# Varying a nanobody against a thioredoxin family protein

The target is a thioredoxin family protein from Mycoplasmatota: MSTKIKETTKSGIFPAITNDKQALVVFHQKNCGACIMLEPVLEKLVEKKDVVVYKVDIHNDMEYTREVGIQGTPTILVYEFGKLVNTLVGYRSLDQLLKAL

The starting nanobody, numbered sequentially along its chain, is: EVQLVESGGRLVRTGGSLRLSCAASGFTISDYDMGWFRQAPGKEREVVAGISSDGDLTMHADFVKGRFTISRDNAKNTVYLQMNSLKPEDTAVYYCAAWDYNGASLDGGPIVYWGQGTQVTVSS

All structures and changes in binding described here are computed predictions, not measurements.

## CDR3 and the target's loops

The first trial makes the mutation I111G in the binder's CDR3, where isoleucine only grazes target N31. After I111G, the predicted affinity for the target is lower. The variant cannot be placed reliably on the target, so its contacts are unknown. Glycine removes the side chain and frees the backbone, which may loosen the loop. The starting design remains the current lead.

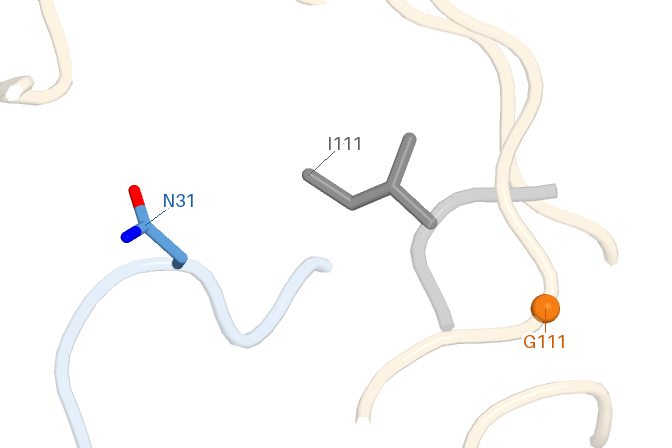
I111G near target N31, with the variant laid onto the earlier pose, the old side chain gray, the new residue orange and the target blue. In every panel, a dashed line is a polar contact in that particular model; the text counts only contacts that most of the models share.

Next comes W99Q. Binder W99 hydrogen bonds to the backbone of target G33 and rests against G33 and M37, both in a helix. The mutation makes the nanobody bind worse in the prediction, and it is dropped. No dependable bound structure emerges. Glutamine can still donate a hydrogen bond, so what is missing is probably the broad indole ring that covers the helix and positions the donor.

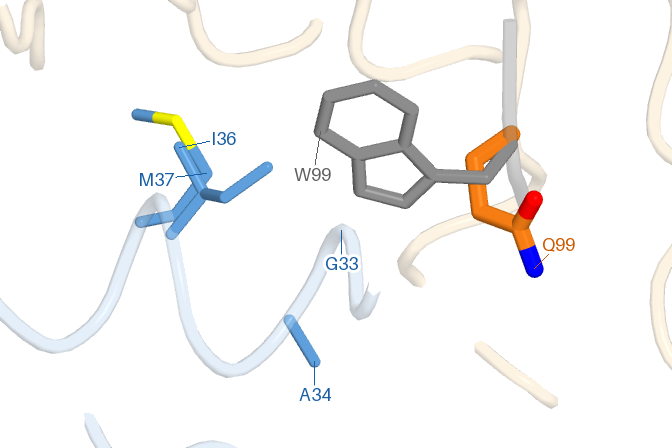
W99Q laid onto the earlier pose, beside target G33, A34, I36 and M37.

L106F changes a binder leucine that nestles among target I58, T65, I70 and Q71. With L106F, modelled binding holds steady versus the current lead, which keeps its leucine. The binder shifts: F106 packs only against Q71, binder F106 and G108 form backbone hydrogen bonds with target T73, and binder S105 loses its bond to target Q29. The new backbone pairing may offset the lost contacts.

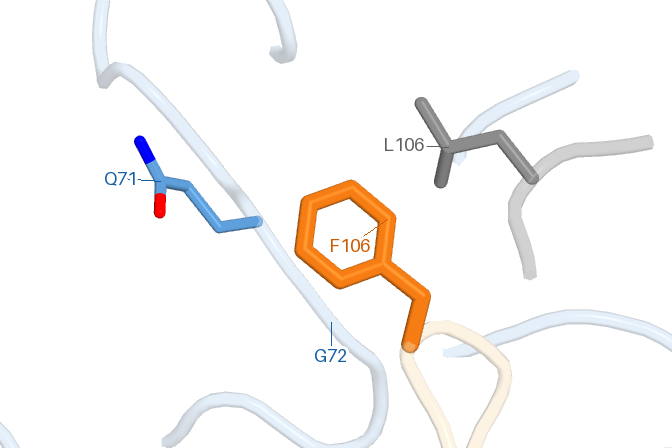
L106F near target Q71 and G72, with the old binder laid onto the new pose.

G103Y places an aromatic side chain where the binder's glycine only brushes target A34, T73 and P74. Introduced into the current lead, it produces a large predicted gain in binding and is carried forward. Y103 lies against target G72, T73, V89 and G90 and hydrogen bonds to the backbone of G72. Binder Y101 gains a hydrogen bond to the backbone of target G33, while binder L106 adds a backbone bond with target Q71 and contact with G72. Glycines leave the target's main chain exposed, so a flat ring with a polar tip plausibly suits this patch and steadies the surrounding loop.

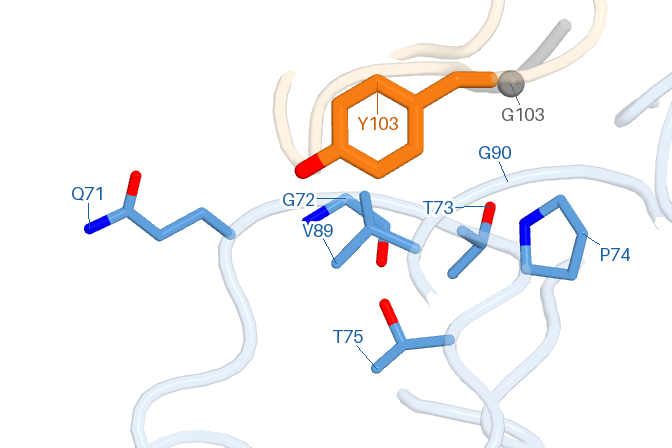
G103Y among target Q71, G72, T73, P74, V89 and G90.

## CDR2, CDR3 and the surface around target M37

L57M alters a CDR2 leucine that sits against target M37 and P40. After this mutation, the computed affinity is much lower, and leucine stays. Methionine retains both neighbors and also reaches target V41, so the contacts do not explain the loss. A flexible chain may cost more to hold in place than a compact, branched one.

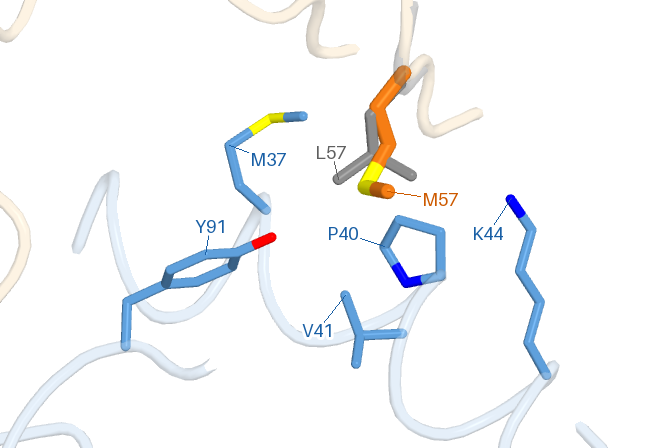
L57M beside target M37, P40, V41 and K44.

S105D changes a CDR3 serine whose backbone hydrogen bonds to target Q29. The mutation is predicted to make the nanobody bind no differently and is not kept. Aspartate preserves the bond, as is reasonable for a main-chain interaction. Binder Y101 lets go of target G33 and A34, and binder L106 loses its backbone bond with target Q71, apparently at little net cost.

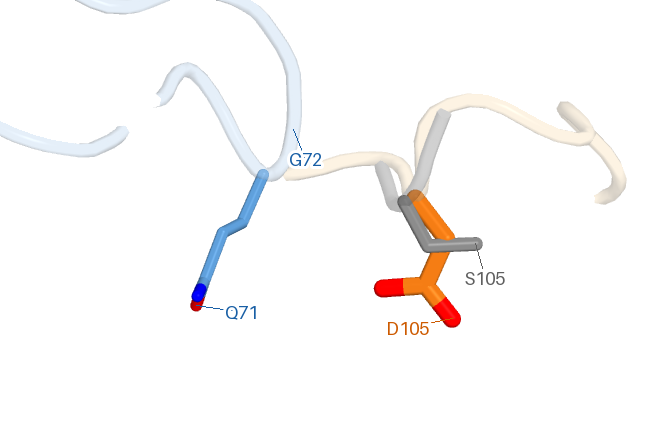
S105D near target Q71 and G72.

The next trial combines S52N+P110G. Binder S52 has only glancing contact with target M37, and binder P110 has no lasting contact with the target. Predicted binding improves over the current lead, and both mutations are carried forward. N52 still only skims M37, and G110 makes no steady contact. Elsewhere, binder Y103 gains a hydrogen bond to the backbone of target Q71, while binder Y101 loses its hold on target G33 and A34. Removing proline's constraint may let CDR3 settle differently, but neither mutation is tested alone, so neither can take the credit.

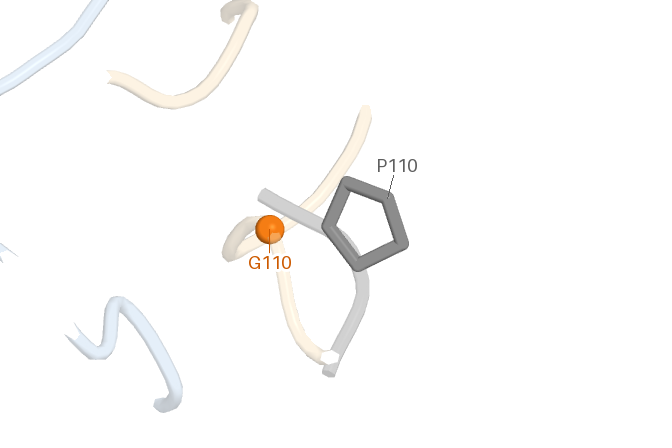
P110G, with no target residue close enough to be drawn.

Y103L replaces the binder tyrosine, which now hydrogen bonds to the backbones of target Q71 and G72 and covers G72, V89 and G90. Introduced into the current lead, it produces a loss in modelled binding, so tyrosine stays. Leucine makes only faint contact with target A34 and T73. Binder N102 also loses its backbone bond and packing with target Y91, and binder A104 its backbone bond with target T73. Hydrophobicity alone seems insufficient here: tyrosine's ring and hydroxyl probably anchor its neighbors too.

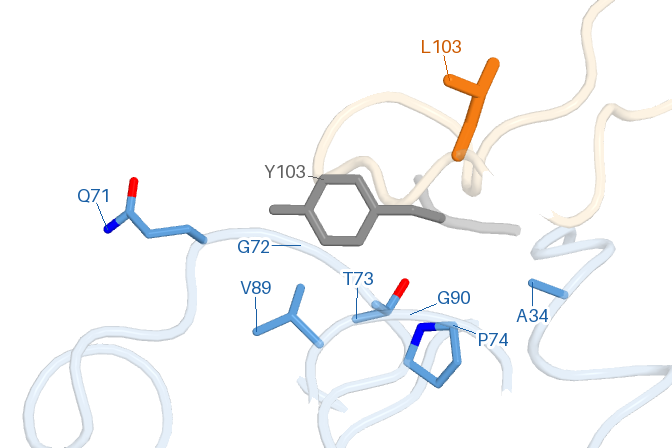
Y103L among target A34, Q71, G72, T73, V89 and G90.

L57Y+W99Q changes two binder residues that meet target M37. L57 also touches target P40, while W99 packs against and hydrogen bonds to target G33. After the pair, the predicted affinity is much lower, and neither mutation is kept. There is no trustworthy pose to inspect. W99Q is already unfavorable alone in the starting design, and tyrosine may be too bulky at 57, but their shares cannot be separated.

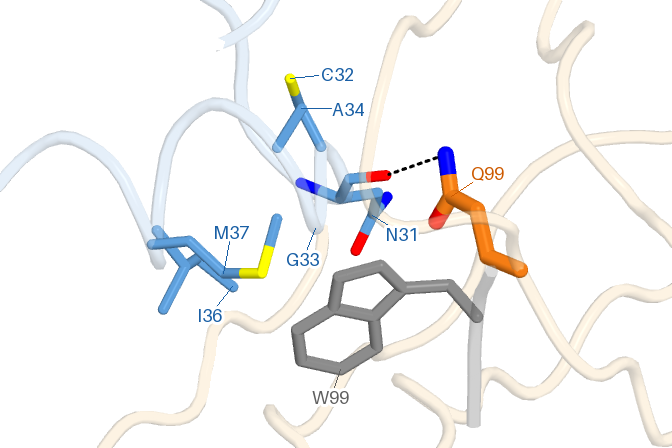
W99Q beside target N31, C32, G33, A34, I36 and M37.

W99E puts an acidic side chain in place of the same tryptophan over target G33 and M37. It is expected to make the nanobody bind far worse, and the current lead is unchanged. Again the bound arrangement is uncertain. Like glutamine, glutamate lacks the ring. When charged, it also cannot donate a hydrogen bond to a backbone carbonyl, and it is probably costly to bury against this nonpolar surface.

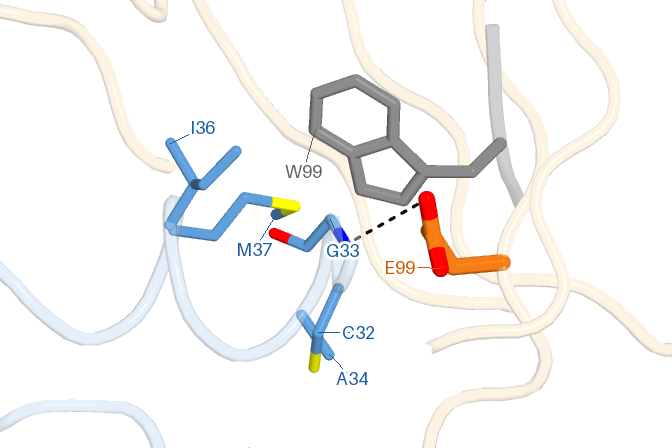
W99E beside target C32, G33, A34, I36 and M37.

G50A adds a methyl group in CDR2, where glycine lies just within reach of target I36 and M37. Computed binding holds steady versus the current lead, and glycine is retained. Alanine touches the same residues just as lightly, which suggests there is room for a methyl group but little for it to grip.

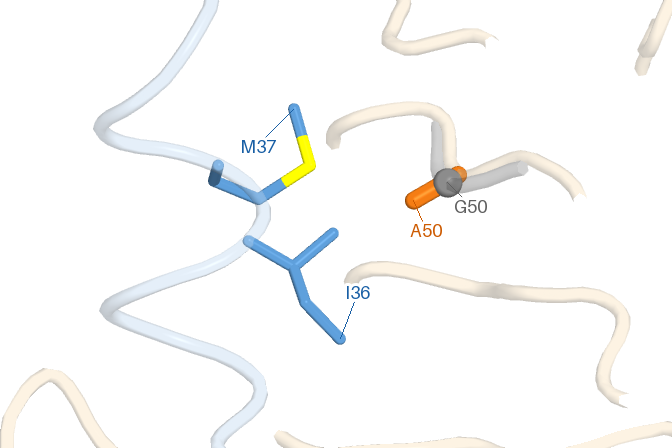
G50A near target I36 and M37.

## The patch around target I70 and the helix face

L106S shortens the binder leucine that now contacts target I58, I70, Q71 and G72. Introduced into the current lead, it produces a predicted loss in binding and is set aside. Serine stays against Q71 and hydrogen bonds to its backbone through both main chain and side chain, but no longer reaches the isoleucines. Packing of binder N102 on target Y91 and of binder Y103 on target G90 also disappears. Since phenylalanine is tolerated and serine is not, this position appears to need nonpolar bulk more than an added hydrogen bond.

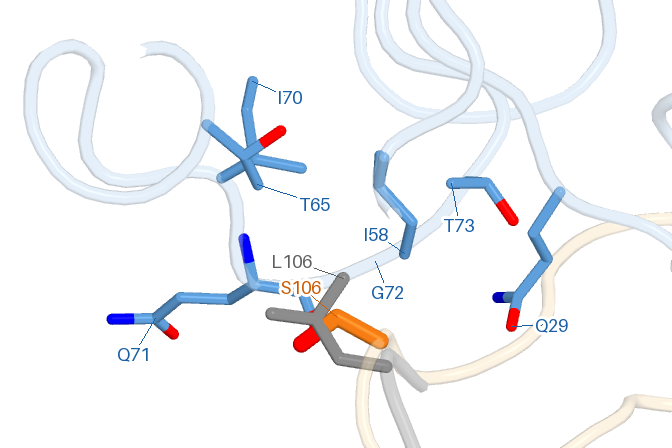
L106S among target I58, T65, I70, Q71 and G72.

D33I changes a CDR1 aspartate that leans on target M37. After D33I, the modelled affinity is much lower, so aspartate stays. Isoleucine still touches M37, but binder F37, W99 and N102 lose their packing against target I36, M37 and Y91, respectively. A hydrophobic residue looks like a natural partner for methionine, yet its branched shape, or the loss of the charge, may disturb the binder side chains around it.

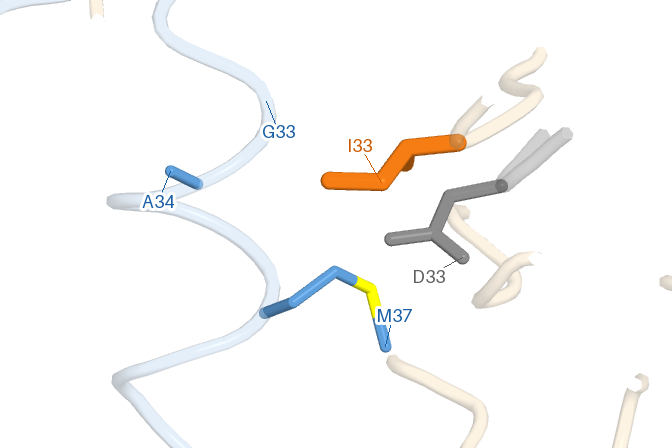
Binder mutation D33I beside target G33, A34 and M37.

I51V trims a CDR2 isoleucine that scarcely meets target M37. The mutation makes the nanobody bind no differently in the prediction and is not adopted. Valine has the same marginal contact, so the missing carbon probably matters little to the interface.

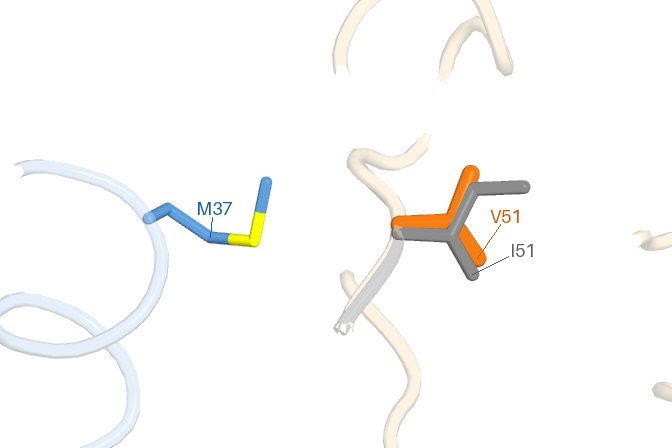
I51V near target M37.

## Along the CDR3 backbone

A104S adds a hydroxyl to a binder alanine that touches target C32 and pairs, backbone to backbone, with target T73. Predicted binding holds steady versus the current lead, which keeps alanine. Serine preserves both interactions, suggesting that either small side chain lets the main chain approach closely.

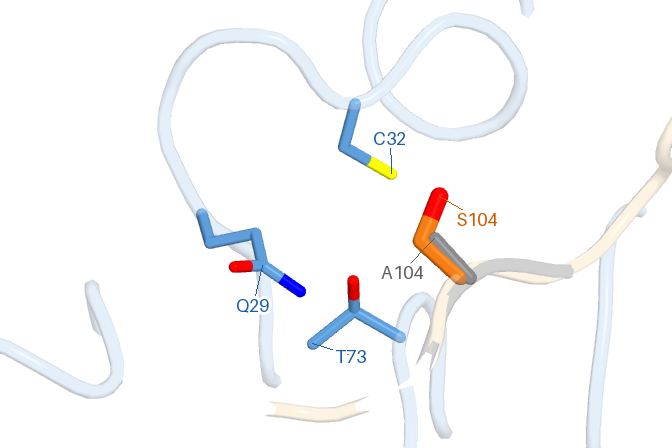
A104S beside target Q29, C32 and T73.

G50A+N102Y joins a mutation at the fringe of target I36 and M37 to one at binder N102, which rests on target Y91 and shares a backbone hydrogen bond with it. Introduced into the current lead, the pair produces no net change in computed binding and is not kept. A50 remains peripheral. Y102 holds the backbone bond but packs against target G90 instead, and binder Y103 loses its bond to target Q71. As G50A is also neutral alone, the larger side chain at 102 seems to add little.

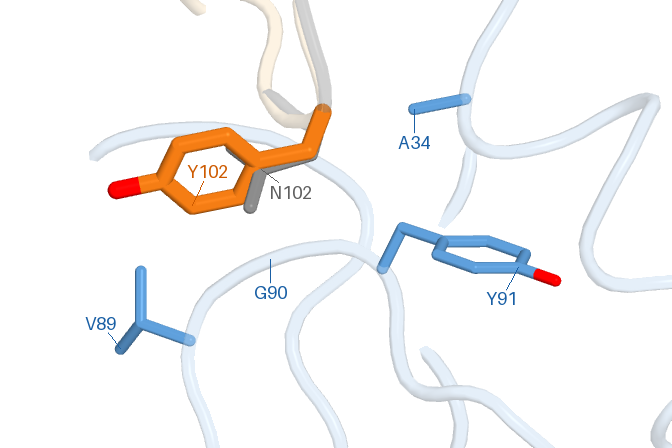
N102Y near target A34, V89, G90 and Y91.

N102D swaps that same asparagine, bonded to and packed against target Y91, for its acidic counterpart. After N102D, the predicted affinity is about the same, and asparagine stays. Aspartate keeps both interactions, and binder D62 gains a hydrogen bond to the backbone of target M1. The bond to Y91 survives with every residue tried at 102, so the main chain is probably what counts.

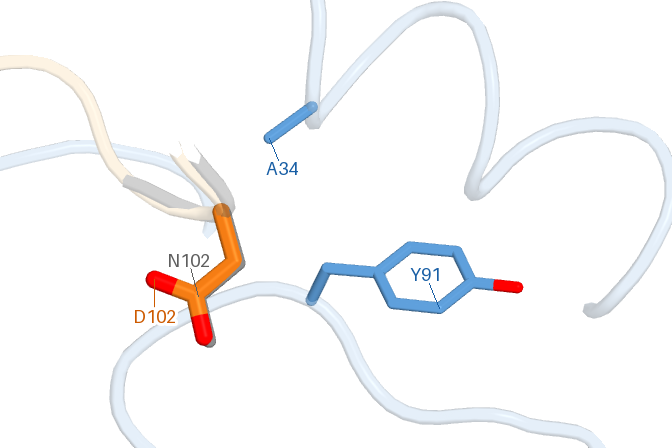
N102D near target A34 and Y91.

V112K puts a positive charge in CDR3, replacing a valine with no persistent target contact. The mutation is predicted to make the nanobody bind better, and the variant becomes the current lead. Lysine makes no steady contact either. However, binder G110 gains a backbone hydrogen bond with target G33, binder M59 reaches target E39, and binder L106 regains target T65, while binder Y103 slips off target G90. The effect is presumably indirect, perhaps because lysine favors a loop shape that brings G110 to the helix.

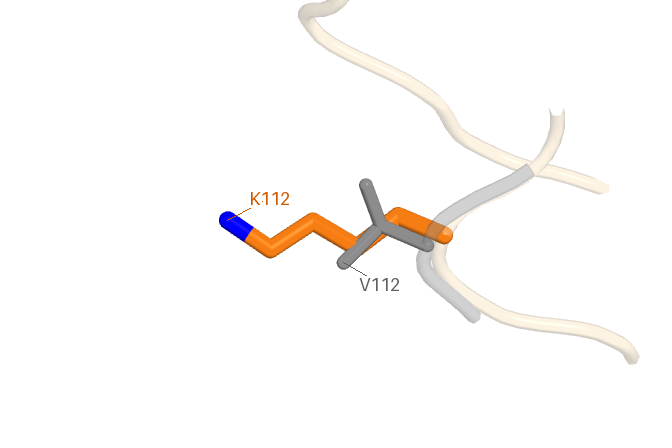
V112K, with no target residue near enough to be shown.

## The interface as a whole

The best design overall carries S52N+G103Y+P110G+V112K and is predicted to bind far better than the start, with a confidently modelled interface.

Its sequence is: EVQLVESGGRLVRTGGSLRLSCAASGFTISDYDMGWFRQAPGKEREVVAGINSDGDLTMHADFVKGRFTISRDNAKNTVYLQMNSLKPEDTAVYYCAAWDYNYASLDGGGIKYWGQGTQVTVSS

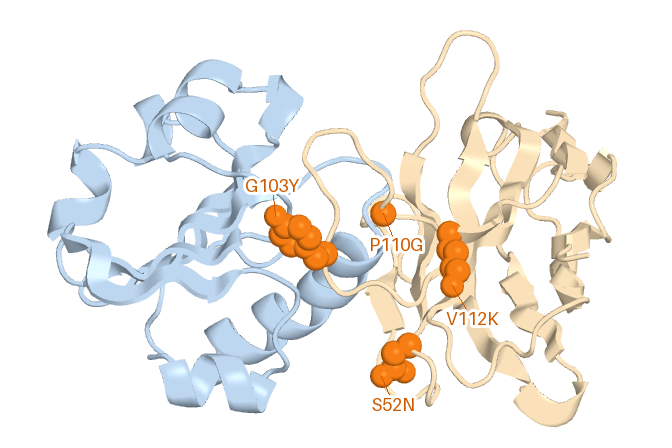
The whole final complex, with the target pale blue, the binder pale orange and the side chains that differ from the start as orange spheres.

The predictions favor a binder that covers the target helix around G33, I36, M37 and P40 while laying CDR3 along the adjacent loops. On the helix, they prefer tryptophan at binder position 99, leucine at 57 and aspartate at 33 over the alternatives tried. Binder F37, V47 and M59 add packing around target I36, though their importance is untested. On the loops, they favor tyrosine at 103, with its ring against target G72 and V89 and its hydroxyl bonded to the backbone, and a sizeable hydrophobic residue at 106, where leucine reaches target I58 and I70.

Binder positions 102, 104 and 105 hydrogen bond through their main chains and accept the substitutions tried, while peripheral positions 50 and 51 accept small changes. Residues with little side-chain contact still matter: the predictions favor lysine at 112, and asparagine at 52 together with glycine at 110. They argue against glutamine or glutamate at 99, leucine at 103, serine at 106, glycine at 111, methionine at 57 and isoleucine at 33. Around target M37 in particular, they appear to reward a specific fit more than hydrophobicity alone.